# Substitutions in a nanobody against a DUF1499 protein

The target is a DUF1499 domain-containing protein from Oleidesulfovibrio alaskensis.

Target sequence: MATLPAGGNCTSVKGGLMVSPRRILTFILLMAAATACSAAPPQESSMLPQCPDRPNCVSSLQQGTSHAVPPMALHGTTEAAMETAEQILRQMGAASVSKTENGIHAVFRSRIFGFKDDMHIVADSSQGLLHIRSASRTGYYDFGVNRRRALDFAARYADATRRP

Starting nanobody, numbered sequentially along the chain: QVQLQESGGGLVQAGGSLRLSCAASGRTSGITNMGWFRQAPGKEREFVAAVDFILDKTYNADSVKGRFTISRDNAKNTVSLQMNSLKPEDTAVYYCAAIVYDARTREFTAYWGQGTQVTVSS

Computed backbone of the complex, before any changes:
């Protein structure tokens, strides 16, 4: 009784690396990961864009990832929080600060690289939170600068809002 | 307050190897990161490789992955860059950098070496 060809016609044809079931699965996983990372635009919440896959970006909206930093508790009104945030960002040496109704954008010039870094802070009054994103505009590795800057802002905001 | 001394640059033929070294001296206890950048004539300075001393992780630019290896000698506050399979495109001045974080002031400061020339002839 002849056994079925061992799929050598399809699964082992040419013995090529590309037809291996394990390598086909690997390629599918890589394509799916690349598609999820590159083909989907950053899933922009109405507040902040997602970090790209680089260590020079942190965000409080990407918990459970290597980009994560904690959000802050919103104290008082959104307007008051943006005024406080502006003061803090200027004290931190932002080269520019730009407010909107429920958000603030600061640009820092990295003293390490001379590149521009962006910090965005937005209020989510429905959740009682401030969210933060800090990222370099260019490059790959920022020596942890964006993470430390985000945490420094959070510490200063906590200090500033602890006083009644 | 951190001084960086680079060594190991030079001229090498394509396909060859060089090893760069950078030794930090002075007030080195606050160093959190050390690494290498390079600048070719007419181009912007670009990241090459780094060691994060806190996370104990290394990072490499895509252009040098698989060819360059950064390593740290903890006993000497020295980082080395082993550069293999060198290409003419790797020709640049290579700068060592060290990052110091001061927890009291919440500031970080970058210190740079004077650079060492690497020239890869075809």
């Amino acid at each position: 009784m002849a056994t079925l060809p061992a799929g050598g016609n399809c699964t082992s044809v040419k013995g090529g690396l590309m037809v291996s079931p394990r390598r086909i699965l690997t390629f599918i996983l890589l394509m799916a990961a690349a598609t999820a990372c590159s083909a989907a635009p950053p899933q922009e919440s109405s507040m902040l864009p997602q970090c790209p896959d680089r260590p020079n970006c942190v965000s409080s909206l990407q918990q459970g990832t290597s980009h994560a930093v904690p959000p802050m508790a919103l104290h008082g009104t959104t307007e008051a929080a943006m005024e406080t945030a502006e003061q803090i960002l200027r004290q931190m040496g932002a080269a520019s600060v730009s407010k909107t109704e429920n958000g603030i954008h600061a640009v820092f010039r990295s003293r390490i690289f001379g590149f521009k870094d962006d910090m965005h802070i937005v209020a989510d009054s429905s959740q009682g939170l401030l969210h933060i994103r800090s990222a370099s505009r260019t490059g790959y590795y920022d020596f942890g600068v964006n993470r430390r800057r985000a945490l420094d802002f959070a510490a200063r905001y906590a200090d500033a809002t602890r006083r009644p | 307050q951190v001084q960086l001394q680079e060594s190991g640059g030079g001229l090498v033929q394509a396909g060859g190897s060089l090893r760069l070294s950078c030794a930090a001296s002075g007030r080195t206890s606050g160093i959190t990161n050390m690494g290498w950048f390079r600048q070719a004539p007419g181009k912007e300075r670009e990241f090459v490789a780094a060691v994060d001393f806190i996370l104990d992780k290394t990072y490499n630019a895509d252009s040098v992955k698989g060819r360059f290896t950064i390593s740290r000698d903890n006993a000497k506050n020295t980082v080395s860059l082993q550069m293999n399979s060198l290409k003419p495109e790797d020709t640049a001045v290579y700068y060592c950098a060290a990052i110091v974080y001061d927890a009291r002031t919440r500031e970080f400061t970058a210190y740079w070496g004077q650079g060492t020339q690497v020239t890869v002839s075809s």

All structures and binding changes described here are computational predictions rather than experimental observations.

## Trial 1: T32D

T32D, in CDR1 of the nanobody, is predicted to be advantageous. The threonine only grazes R148, on a target helix, whereas the aspartate forms a salt bridge with it. Next door, binder N33 gains contact with target Y141 and a hydrogen bond to the backbone of target F143. The charge pair probably helps to seat this part of CDR1, and the variant becomes the parent.

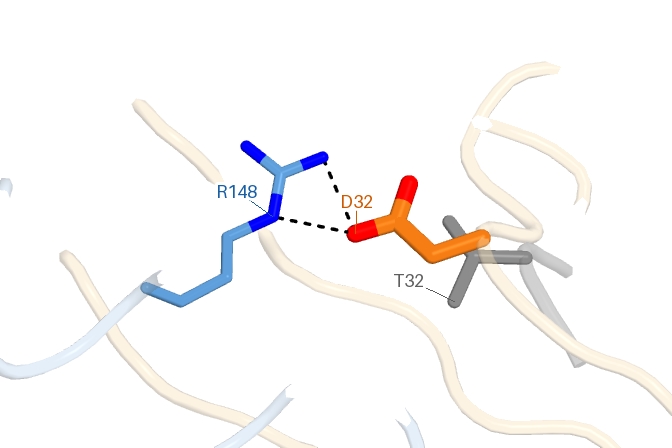
T32D beside target R148, with the old side chain in gray, the new one in orange and target residues in blue. Here and below, any dashes link polar atoms that lie close in one sampled model; the discussion ignores those that don't recur across predictions.

## Trial 2: D32V

D32V is predicted to be damaging. Valine cannot pair with target R148, and the variant has no reliable modelled pose. The similarly shaped threonine also lacked a charge but could still accept a hydrogen bond, which suggests that a wholly nonpolar group is a poor neighbor for this arginine. D32 stays.

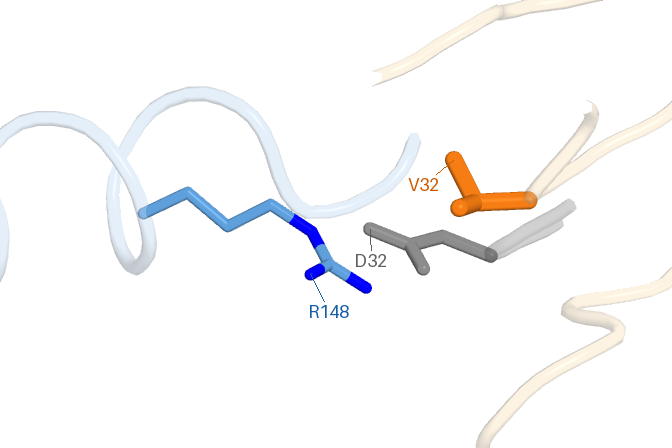
D32V with target R148.

## Trial 3: Y101H/R106H

The CDR3 pair Y101H/R106H is predicted to be tolerated, with little net change. H101 keeps the tyrosine's contact with target R148 and adds a hydrogen bond to target D152. In the parent, R106 forms a salt bridge with D152 but lies close to the like charge of target R156; H106 hydrogen-bonds to both. Gains and losses may cancel, though the two substitutions cannot be judged separately. Neither is carried forward.

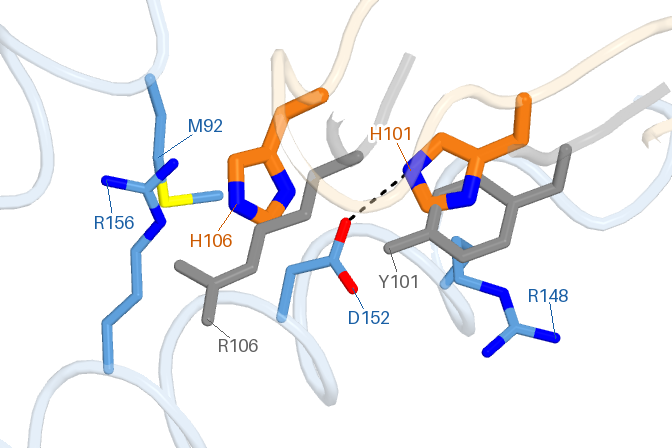
Y101H/R106H among target M92, R148, D152 and R156.

## Trial 4: N33D/Y101F

Combining N33D in CDR1 with Y101F in CDR3 is predicted to be damaging. No dependable pose emerges, so only the old contacts offer clues. N33 hydrogen-bonds to target Y141 and the backbone of F143, and aspartate would replace its amide donor with a charge beside these aromatic residues. Phenylalanine keeps the ring that meets target R148 but lacks the hydroxyl. Either change could be responsible, and both are dropped.

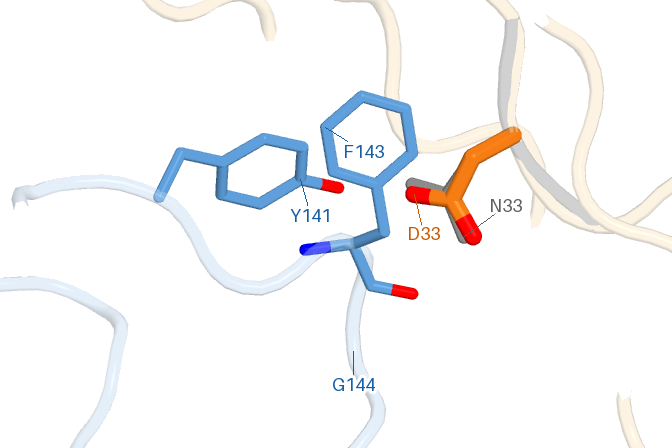
N33D near target Y141, F143 and G144, with the variant superimposed on the parent's pose.

## Trial 5: Y59Q

In CDR2, Y59Q is predicted to be damaging. The tyrosine lies against target loop residues P55, Y140 and Y141, while glutamine reaches only P55 and Y141. Binder F47 also loses contact with target F143, and binder D52 loses its hydrogen bond to Y141. A flat aromatic side chain probably fits this cluster of rings better than a flexible amide, and Y59 is retained.

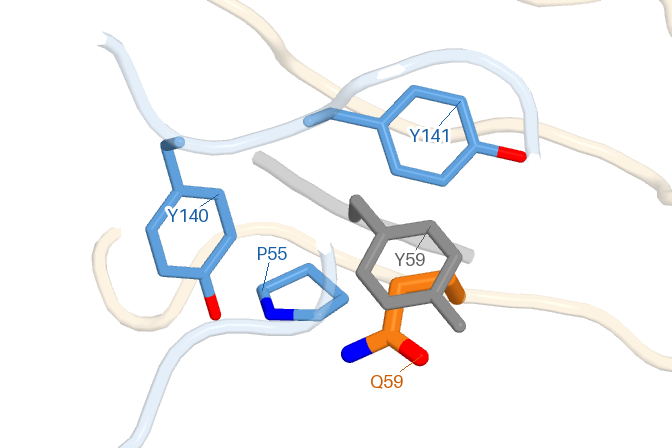
Y59Q beside target P55, Y140 and Y141.

## Trial 6: R106T

R106T is predicted to be strongly advantageous. It removes both the salt bridge to target D152 and the close approach to target R156. The pose shifts, and the threonine rests against target M92, hydrogen-bonding to its backbone. Binder Y101 now hydrogen-bonds to D152, while binder L55 and I99 reach target R147 and F113, respectively.

Relief of charge repulsion may contribute, but histidine also relieved it in trial 3, alongside Y101H, without a net gain. The compact threonine's fit at M92 and the new pose therefore probably matter too. A salt bridge can be worth giving up when it comes with an unfavorable neighbor. This variant becomes the parent.

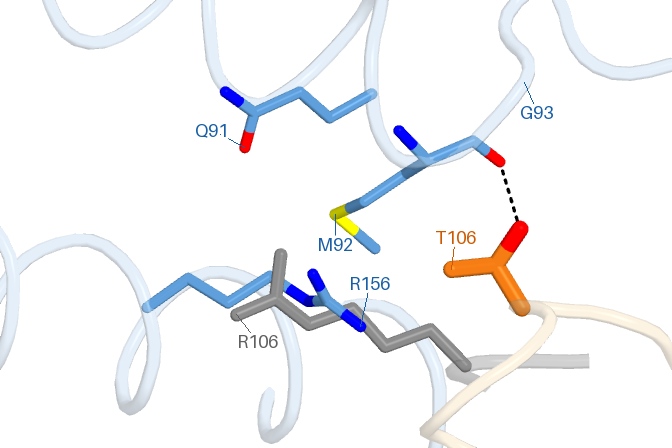
R106T near target Q91, M92, G93 and R156, with the old binder superimposed on the new pose.

## Trial 7: A50D

A50D, in CDR2, is predicted to be severely damaging. The alanine's methyl group touches target Y141, and with aspartate the complex cannot be modelled with confidence. A larger, charged group probably fits badly against this ring, where it would have to shed water without an opposite charge to compensate. The parent is unchanged.

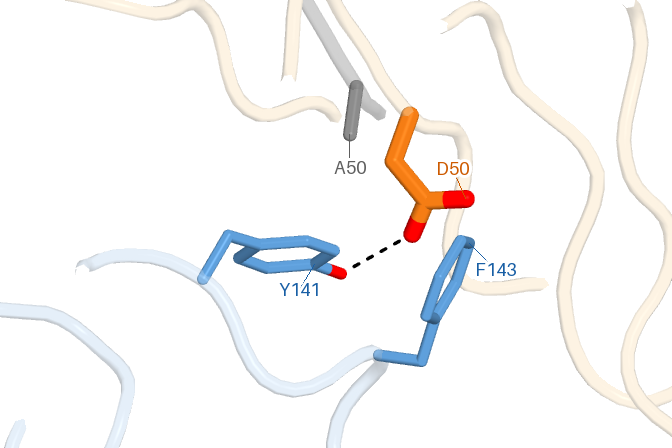
A50D beside target Y141 and F143.

## Trial 8: A50L

For A50L, the predicted effect is also severely damaging. Leucine keeps the contact with target Y141 and adds one with F143, so the contacts alone do not explain the result. Since both a charged and a hydrophobic replacement fare badly, the likeliest inference is that there is little room here. Alanine stays.

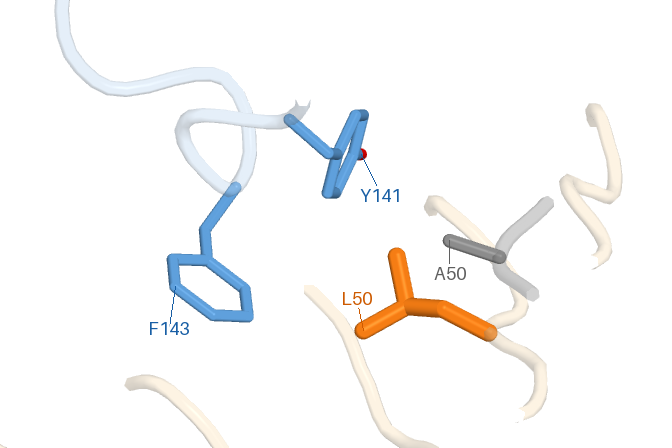
A50L with target Y141 and F143.

## Trial 9: I99V

Shortening a CDR3 side chain with I99V is predicted to be advantageous. Isoleucine touches target F113 and F143; valine keeps F143 and exchanges F113 for I112. Binder F108 also gains contact with target R149. The smaller branched residue may let CDR3 settle more comfortably while preserving its hydrophobic character. V99 enters the parent.

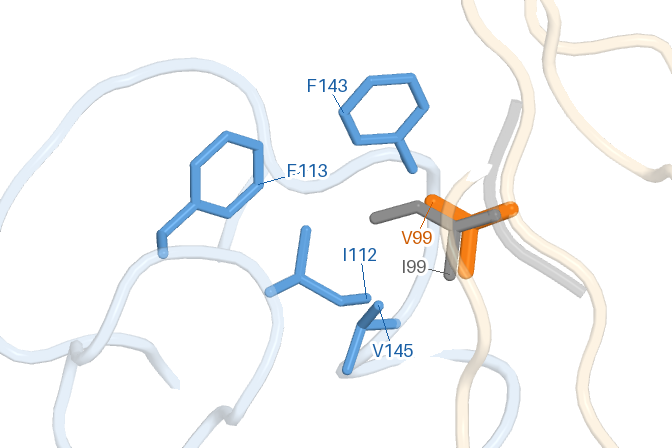
I99V among target I112, F113, F143 and V145.

## Trial 10: Y59K

Y59K is predicted to be damaging. Lysine keeps the tyrosine's contact with target P55 but loses Y141. Contacts also disappear between binder K57 and target S66, and between CDR3 and target R149 and D152. As with glutamine, a flexible polar chain seems a poor substitute for the ring, so Y59 remains.

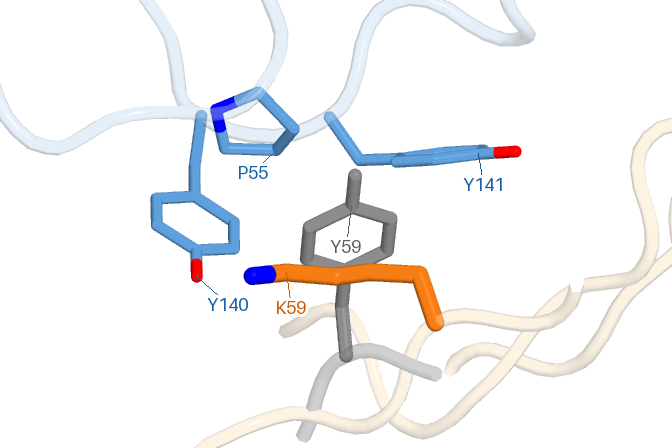
Y59K beside target P55, Y140 and Y141.

## Trial 11: Y101N

The prediction for Y101N is that it is severely damaging. Tyrosine lies against target R148 and D152 and hydrogen-bonds to the latter, whereas asparagine only brushes R148. Binder T106 picks up contact with D152, but binder N33, L55 and K57 all lose contacts. The position appears to need a ring with enough reach to span both helix residues, consistent with histidine being accommodated in trial 3. Y101 is kept.

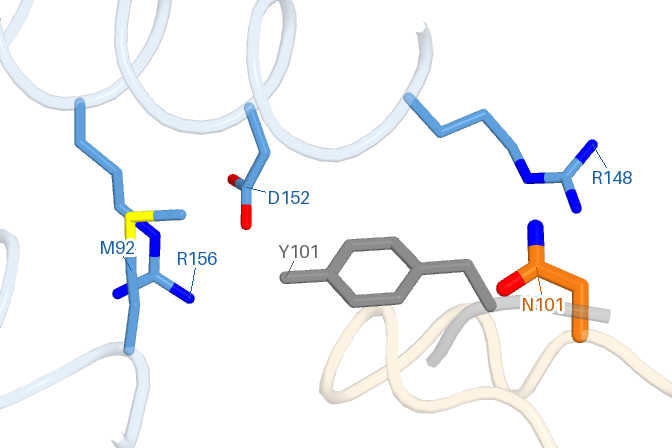
Y101N among target M92, R148, D152 and R156.

## Trial 12: L55I/K57Y

Together, the CDR2 substitutions L55I/K57Y are predicted to be advantageous. Their own partners do not change: position 55 touches target S66 and R147, and position 57 touches S66. Around them, binder D52 gains a salt bridge with R147, binder I54 also reaches that arginine, and framework W112 meets target F143. Binder N33 loses its hydrogen bond to the F143 backbone, and binder F108 loses contact with target R149.

The new side chains may arrange CDR2 better around R147, and removing the lysine's positive charge could help. Neither can be credited alone, and both pass into the parent.

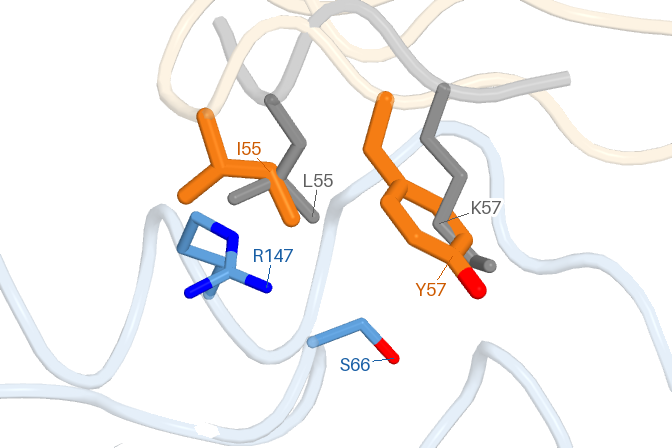
L55I/K57Y beside target S66 and R147.

## Trial 13: I55H

I55H is predicted to be damaging. Histidine keeps contact with target R147 but loses S66, and neighboring binder I54 no longer touches R147. Leucine and isoleucine both reach the two target residues, suggesting that an aliphatic side chain fills this space better than a polar ring. I55 stays.

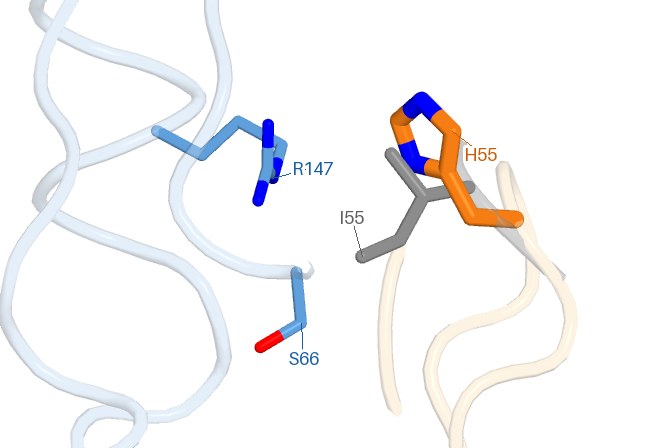
I55H with target S66 and R147.

## Trial 14: N33W/V99F

Introducing two aromatic residues with N33W/V99F is predicted to be severely damaging. Both touch target F143, but position 33 loses its hydrogen bond and packing with Y141, and position 99 loses target I112. The pose shifts, separating binder F37 and A50 from Y141 and binder F47 from target Y140. Crowding around F143 is a plausible cause, although the share of each substitution is unknown. The pair is discarded.

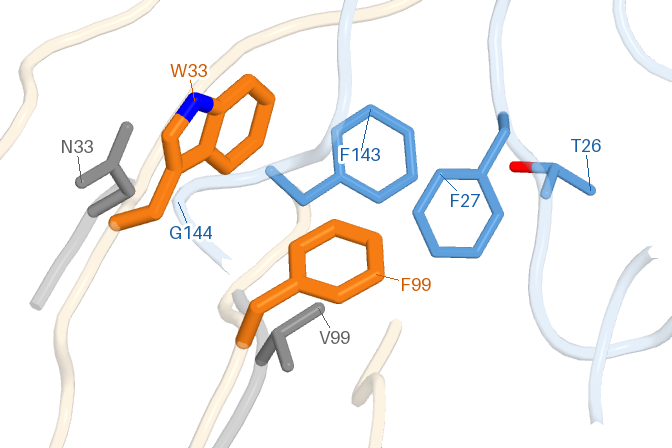
N33W/V99F with target T26, F27, F143 and G144, with the old binder superimposed on the new pose.

## Trial 15: N33Y/T106N

N33Y/T106N is predicted to be severely damaging. The model finds no trustworthy pose. Tyrosine puts a bulky ring where the small N33 amide hydrogen-bonds to target Y141, while asparagine changes the side chain that fits against target M92 and bonds to its backbone. Either could disrupt the interface, and the parent is retained.

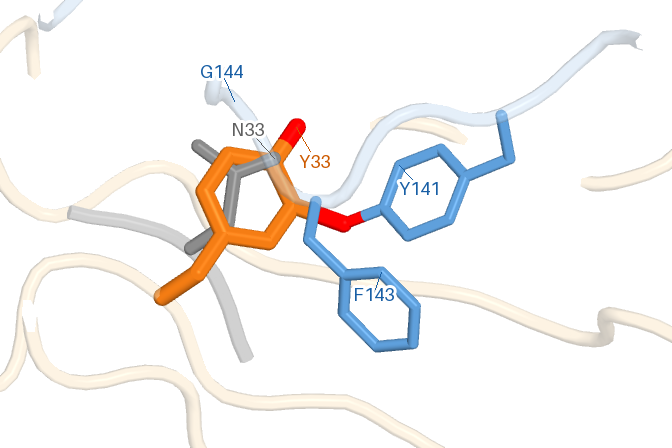
N33Y near target Y141, F143 and G144.

## The resulting design

The best design is the parent established in trial 12, carrying T32D/L55I/K57Y/I99V/R106T. It is predicted to be strongly advantageous relative to the starting nanobody, and its interface is modelled with confidence.

Final sequence: QVQLQESGGGLVQAGGSLRLSCAASGRTSGIDNMGWFRQAPGKEREFVAAVDFIIDYTYNADSVKGRFTISRDNAKNTVSLQMNSLKPEDTAVYYCAAVVYDARTTEFTAYWGQGTQVTVSS

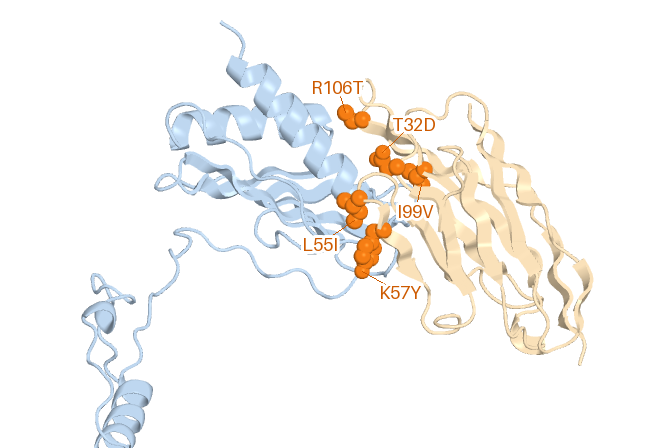
The whole final complex, with the target in pale blue, the binder in pale orange and side chains that differ from the start as orange spheres.

## What the target wants from a binder

At the target's aromatic loop, Y140, Y141 and F143, the predictions favor a mixture of rings and small side chains. Framework F37, F47 and W112 supply the rings, with alanine at binder position 50 and valine at 99, which also reaches target I112. Asparagine at 33 supplies a hydrogen bond and appears worth keeping, although it was only replaced alongside other substitutions. Tyrosine is preferred at 59, beside target P55.

Along the target's charged helix, the predictions favor acidic partners for the arginines: binder D32 for R148 and D52 for R147. Binder position 101 suits a ring that can touch R148 and hydrogen-bond to D152. Position 106 suits a compact threonine against target M92, and I55 with Y57 is the favored pairing near target S66.

The predictions argue against added bulk or charge at binder position 50, valine at 32, flexible polar residues at 59, histidine at 55, a short amide at 101 and arginine at 106 near target R156. Large aromatic residues at 33 and 99 also warrant caution, since extra contact is unlikely to help if it displaces the surrounding interface.